Biochemist: The target is the calponin-homology (CH) domain of Rac guanine nucleotide exchange factor B from Dictyostelium discoideum.

Target sequence: PELQKAAQDWIEEVTKEKFKLPSFSSSLKDGILLCRVINTIIPNTILYINNGNSSFKKMENIGNYLKGCLVVGLKKTDLFDTPDLFEEKNINFVISNIHVLGNHVNKMY

Starting minibinder: LKGTPMGRKIERAIRRVERTILAILRTRLTIFNLTLESRNGRARRHLEQALDTSGELLLAAIAVRQKLVAALNA

Modelled complex:
């Protein structure tokens, strides 16, 4: 609830883009905004963000985001699994990851 | 200390540390990509160790930044 809104506000502030769909998970499911968060923190980290509609391309975006999280210093235990977001199996893990990332980034800048 | 001559010196040090943190992050990206590309198990092990050690370096730089910020706000 409040944690989800805070995560959304932070992503929108960092990327300068609004969530485009009614739900938190549906807006993030394609991985595009998440990849843009990483690229804002470390420019040119994810060289190609997939814009296609295929499930494979969306899951590749999510995977690239998770790799970026490791590069910035998050631990594997701070990550979610791709199905947590893409299949909506546990959105709370996604929200937690975004908060950990945001707190970590705030310490750097 | 904000707005004082000392505060401005601290702010300059903070910006230098922030540039250092960015440099560490870019190095980690390079090492990470090399680890993914490596087919030599011995080289990959060294690259993974470099990634681990650079993570410690990153945490130390962040700690330095946090202490400078605390000093600025004292």

Structural biologist: The structures and outcomes we discuss are all computed predictions, plausible but not confirmed by measurement.

Biochemist: The first step is L25Q+R65W. What do the original residues touch?

Structural biologist: Leu25, on the binder's first helix, rests against the target's Ile42, Val72 and Met108. Arg65, on the second, hydrogen-bonds to the target backbone at Lys107, Met108 and Tyr109. Computed binding goes down sharply, and the variant has no reliable placement. Glutamine probably suits that greasy patch poorly, and tryptophan cannot reproduce arginine's hydrogen bonding, but either could be responsible.

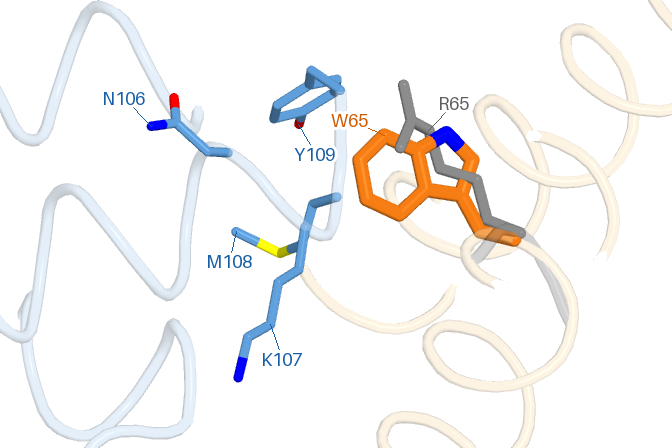
R65W overlaid on the earlier pose, with the old side chain gray, the new one orange, and target Asn106, Lys107, Met108 and Tyr109 blue. These views use one predicted model apiece and draw its polar contacts as dashes; the description keeps to bonds found in a majority of the models.

Biochemist: What about L25E+R65F?

Structural biologist: The same contacts are at stake, and computed binding again goes far down, with no dependable pose. Burying glutamate's charge is likely costly, and phenylalanine's side chain has no hydrogen-bond donor.

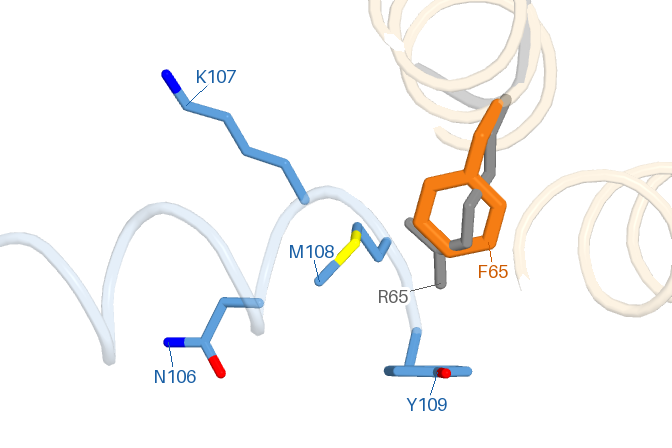
R65F overlaid on the earlier pose, beside target Asn106 through Tyr109.

Biochemist: And L25M+L29Y?

Structural biologist: Binder Leu29, one turn beyond Leu25, lies against the target's Thr45 and Val71. Computed binding goes down steeply. The new contacts are uncertain, but both replacements are largely nonpolar, so shape may matter as well as greasiness.

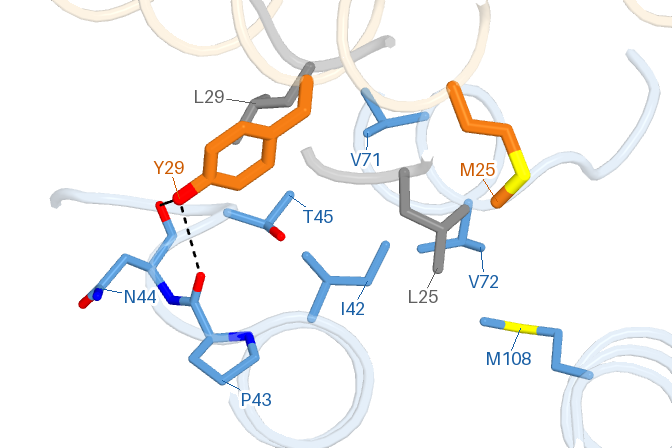
L25M+L29Y among target Ile42, Thr45, Val71, Val72 and Met108.

Biochemist: How does I21M+L29N fare?

Structural biologist: This changes Leu29 along with the first helix's Ile21, which touches target Met108. Computed binding goes down heavily, leaving no trustworthy pose. Asparagine may be too polar for target Val71, though the methionine's share is unknown.

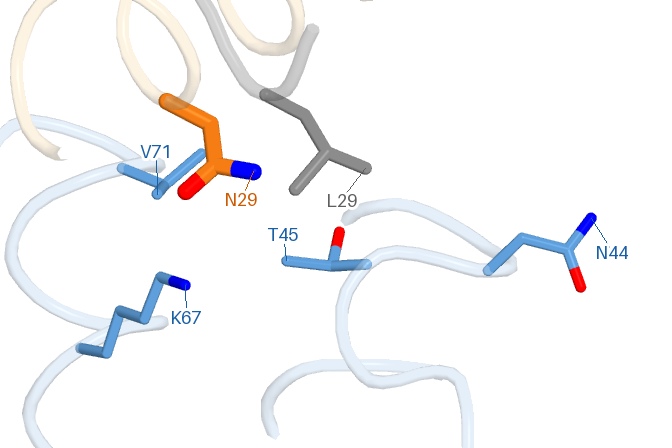
L29N near target Asn44, Thr45, Lys67 and Val71.

Biochemist: What does L29Q+R65K do?

Structural biologist: It replaces the leucine beside target Val71 and the arginine holding the target backbone. Computed binding goes down, less drastically than in the earlier steps, and the placement is again unclear. Lysine keeps the positive charge and might partly substitute for arginine, but the two effects cannot be separated.

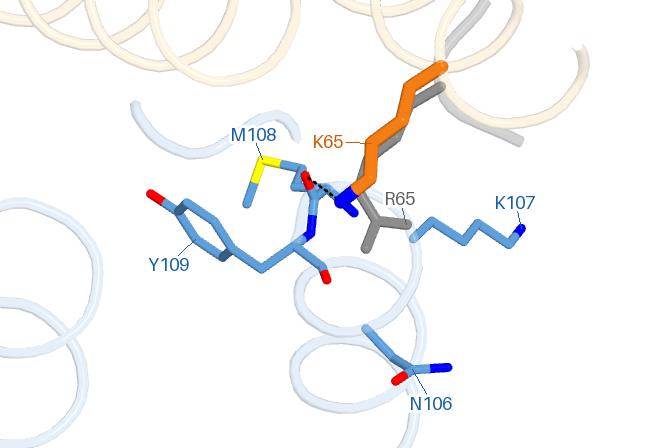
R65K beside target Asn106 through Tyr109.

Biochemist: And L29D alone?

Structural biologist: Without the leucine against target Thr45 and Val71, computed binding goes far down, and no convincing complex emerges. A short, charged aspartate presumably covers the valine poorly and resists giving up its water.

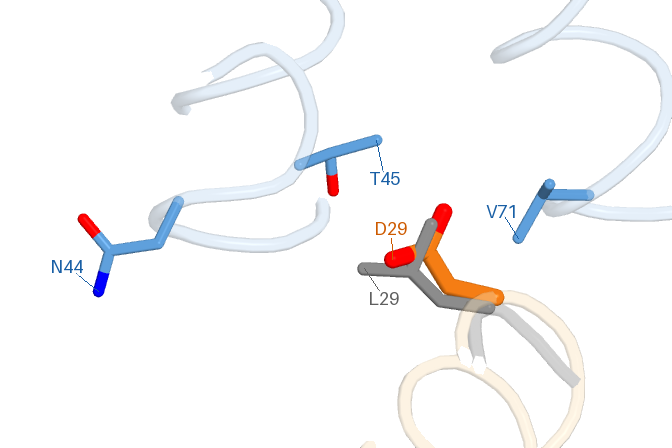
L29D overlaid on the earlier pose, near target Asn44, Thr45 and Val71.

Biochemist: What happens with L25F?

Structural biologist: The leucine sits among target Ile42, Val72 and Met108. With phenylalanine, computed binding goes down sharply and the pose is unresolved. Since the ring is hydrophobic too, it is probably too bulky or rigid for that space. The starting design remains the incumbent, our best so far.

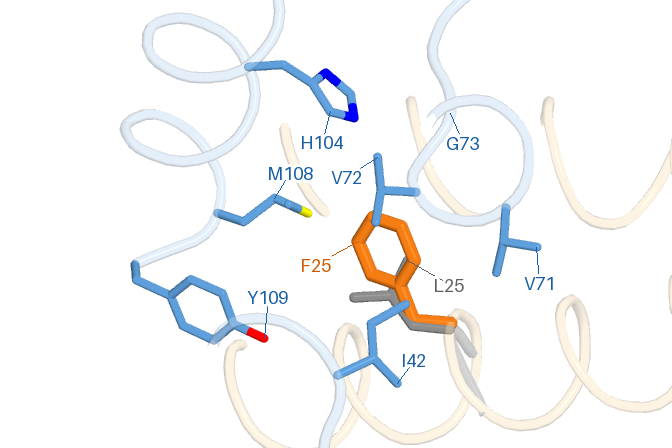
L25F overlaid on the earlier pose, among target Ile42, Val72 and Met108.

Biochemist: Next is L36E+H46Y. Where do those sit?

Structural biologist: Leu36 is on the binder's first helix and His46 on its second, neither in steady contact with the target. Computed binding goes up substantially, making this the incumbent. Glu36 forms a salt bridge with target Lys67, while Tyr46 finds no lasting partner. Binder Phe32 also gains contact with target Leu70, and binder Leu58 with target Met108. The charge pair is the likelier cause, though this step alone cannot establish that.

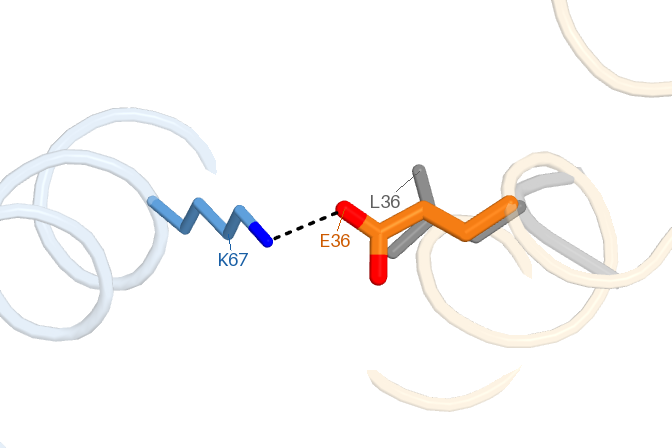
L36E beside target Lys67.

Biochemist: How about I62S?

Structural biologist: Ile62, on the binder's second helix, leans on target Lys107 and Met108. Computed binding goes far down from the incumbent, with no credible pose. Serine is probably too small and polar to cover the methionine and the lysine's hydrocarbon stem.

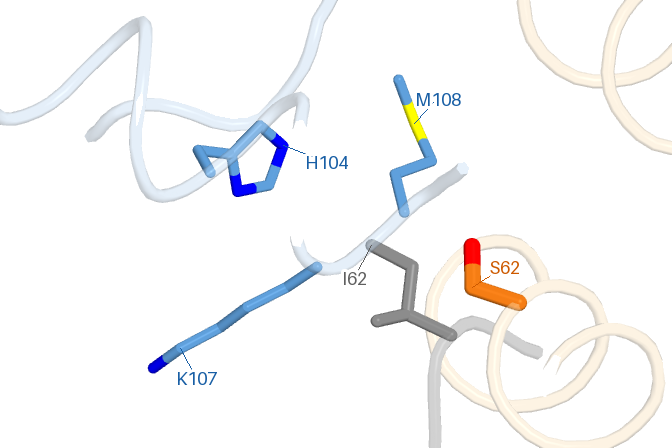
I62S near target His104, Lys107 and Met108.

Biochemist: And L51F?

Structural biologist: Leu51, also on the second helix, has no consistent target contact. Computed binding goes up, and the mutation joins the incumbent. Phe51 reaches target Val71, and binder Asn33 gains a hydrogen bond to target Lys67. The larger side chain seems to span a gap that leucine leaves open.

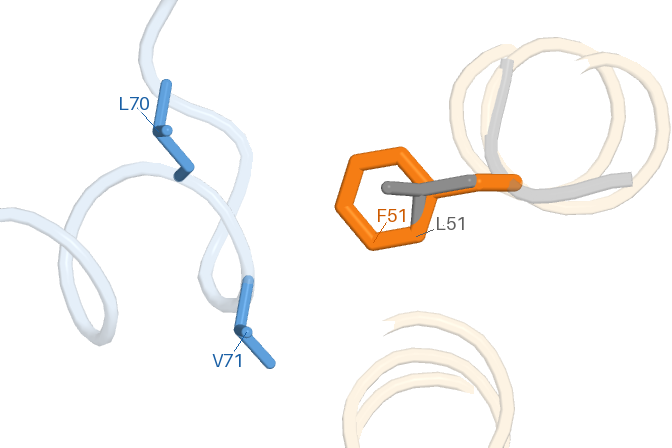
L51F beside target Leu70 and Val71.

Biochemist: What comes of R26Q+R42G?

Structural biologist: On the binder, first-helix Arg26 grazes target Ile42 and Pro43, while second-helix Arg42 has no regular partner. Computed binding is essentially unchanged, so the incumbent stays. Gln26 still brushes target Ile42, Gly42 makes no steady contact, and binder Asn33 loses its hydrogen bond. Neither arginine appears to contribute much.

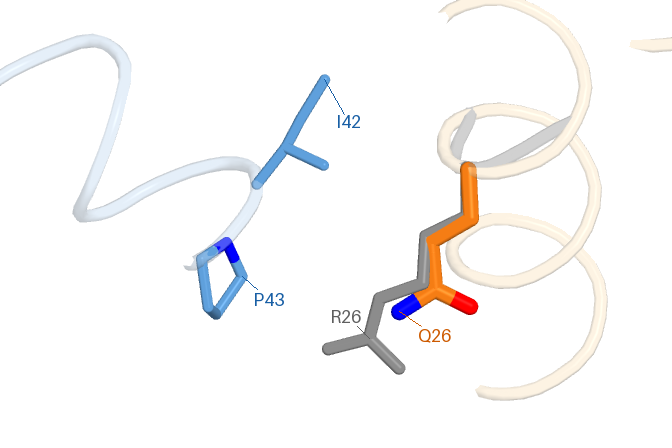
R26Q near target Ile42 and Pro43.

Biochemist: What about F32E?

Structural biologist: Phe32, on the binder's first helix, lies across target Lys67 and Val71. Computed binding goes down steeply, and the binder cannot be placed reliably. Glutamate could in principle pair with the lysine, but that apparently cannot replace the ring's nonpolar cover.

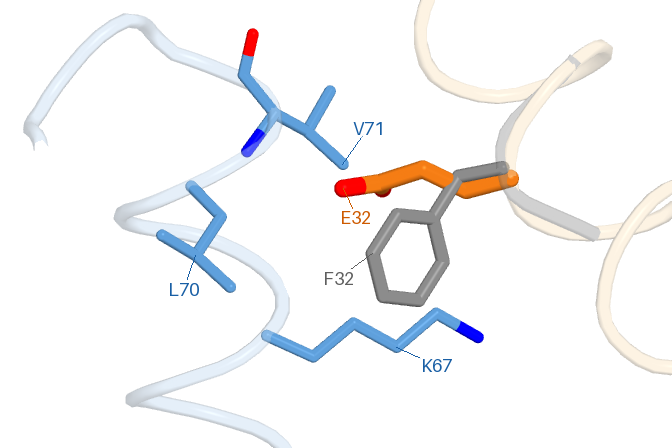
F32E overlaid on the earlier pose, beside target Lys67, Leu70 and Val71.

Biochemist: And L58E?

Structural biologist: Leu58, on the binder's second helix, touches target Met108. Computed binding holds about level, and the mutation is not kept. Glu58 hydrogen-bonds to target His104, while binder Glu18 and Leu22 settle against target Tyr109 and Ile42, respectively. These gains may offset the lost leucine contact.

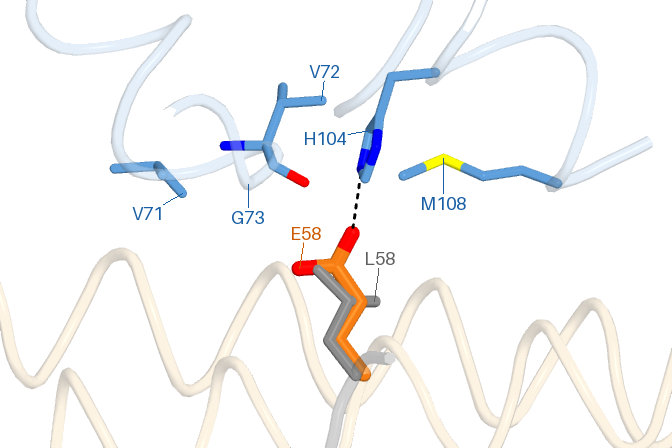
L58E near target Val72, His104 and Met108.

Biochemist: How does I21A+L29R compare?

Structural biologist: Binder Ile21 meets target Met108, and Leu29 meets target Thr45 and Val71. Replacing both sends computed binding far down, without a settled pose. Alanine may leave a cavity, and arginine brings bulk and charge where every replacement tried has accompanied a loss.

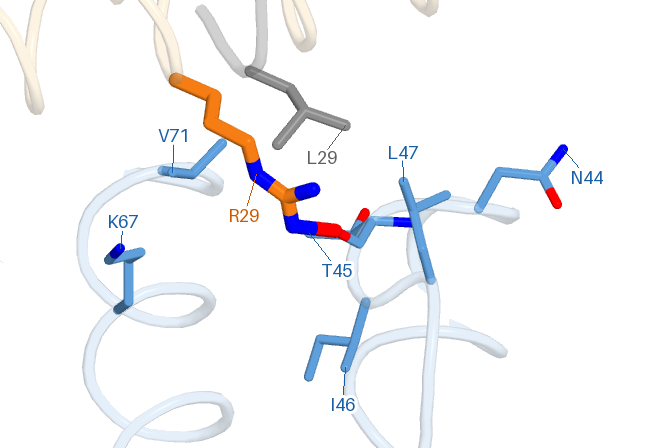
L29R near target Thr45, Leu47, Lys67 and Val71.

Biochemist: What does the reversal Y46H show?

Structural biologist: Binder Tyr46 has no stable target contact, and computed binding stays about the same with histidine, which has none either. That points to L36E as the source of their joint gain. The incumbent keeps Tyr46.

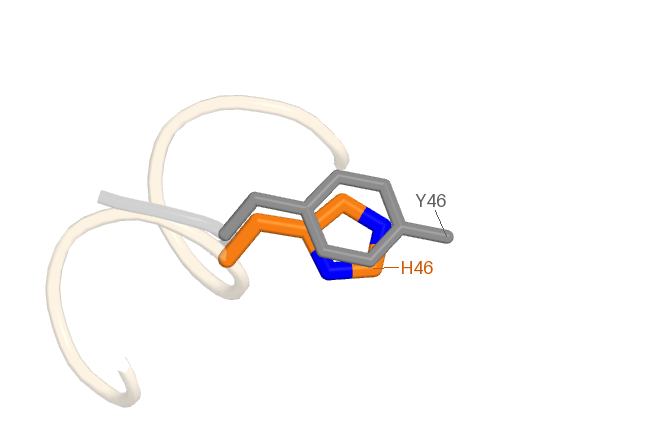
Y46H, with no target residue close enough to draw.

Biochemist: And L22M+L59D?

Structural biologist: Leu22, on the binder's first helix, skims target Ile41, Ile42 and Pro43; Leu59, on the second, has no steady partner. Computed binding goes up, and both mutations are kept. Met22 lightly touches target Ile41, Ile42 and Tyr109, and Asp59 just reaches target Lys75. Binder Gln66 regains contact with target Lys107, while binder Asn33 loses its hydrogen bond. Attraction between aspartate and lysine might help, but such faint contacts do not really explain the gain, and neither mutation can take sole credit.

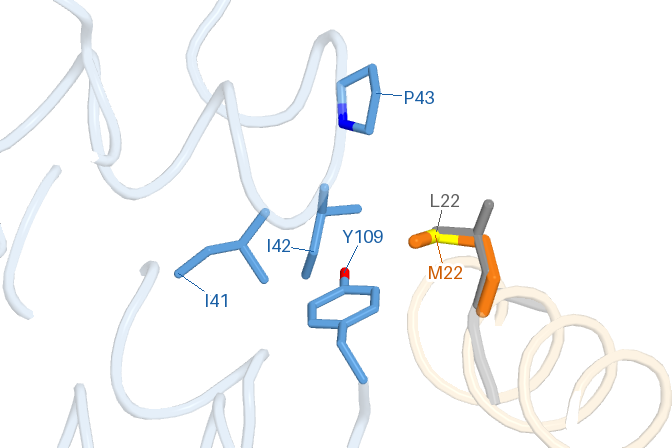
L22M near target Ile41, Ile42, Pro43 and Tyr109.

Biochemist: Which design ranks highest overall?

Structural biologist: The one carrying L22M+L36E+H46Y+L51F+L59D. Its computed binding is far above the start's, and its interface is confidently predicted.

Its sequence: LKGTPMGRKIERAIRRVERTIMAILRTRLTIFNLTEESRNGRARRYLEQAFDTSGELLDAAIAVRQKLVAALNA

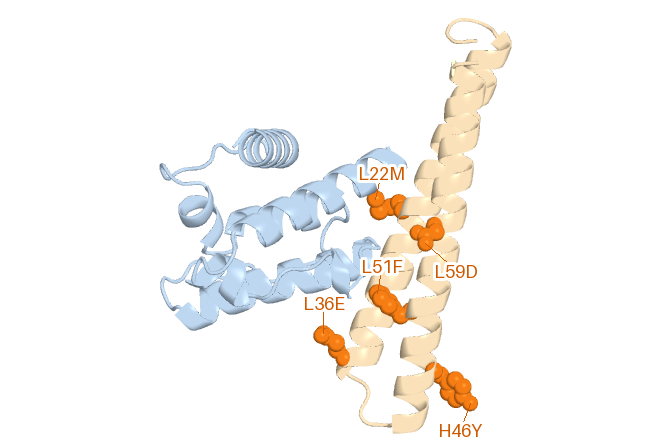
The whole final complex, with the target pale blue, the binder pale orange, and side chains that differ from the start as orange spheres.

Biochemist: So what does this target want from a binder?

Structural biologist: The predictions favor a closely fitted hydrophobic core over the target's Ile42, Val71, Val72 and Met108. On the binder, that means leucines at 25 and 29, an aromatic ring at 32 and isoleucine at 62, each supported by a single mutation, with Phe51 extending the cover.

Binder Ile21 adds nonpolar contact and Arg65 holds the target backbone, though both change only alongside other residues. Binder Arg28 hydrogen-bonds to the backbone of target Leu70 and Val71 but is never varied. At the rim, the predictions favor glutamate at 36, facing target Lys67, and the pair Met22 and Asp59, while binder positions 26, 42, 46 and 58 tolerate the changes tried.

They disfavor a bulky ring at 25, acidic side chains at 29 or 32, and a small polar residue at 62. New charges appear best placed at the edge, beside a complementary partner, with the nonpolar core left intact.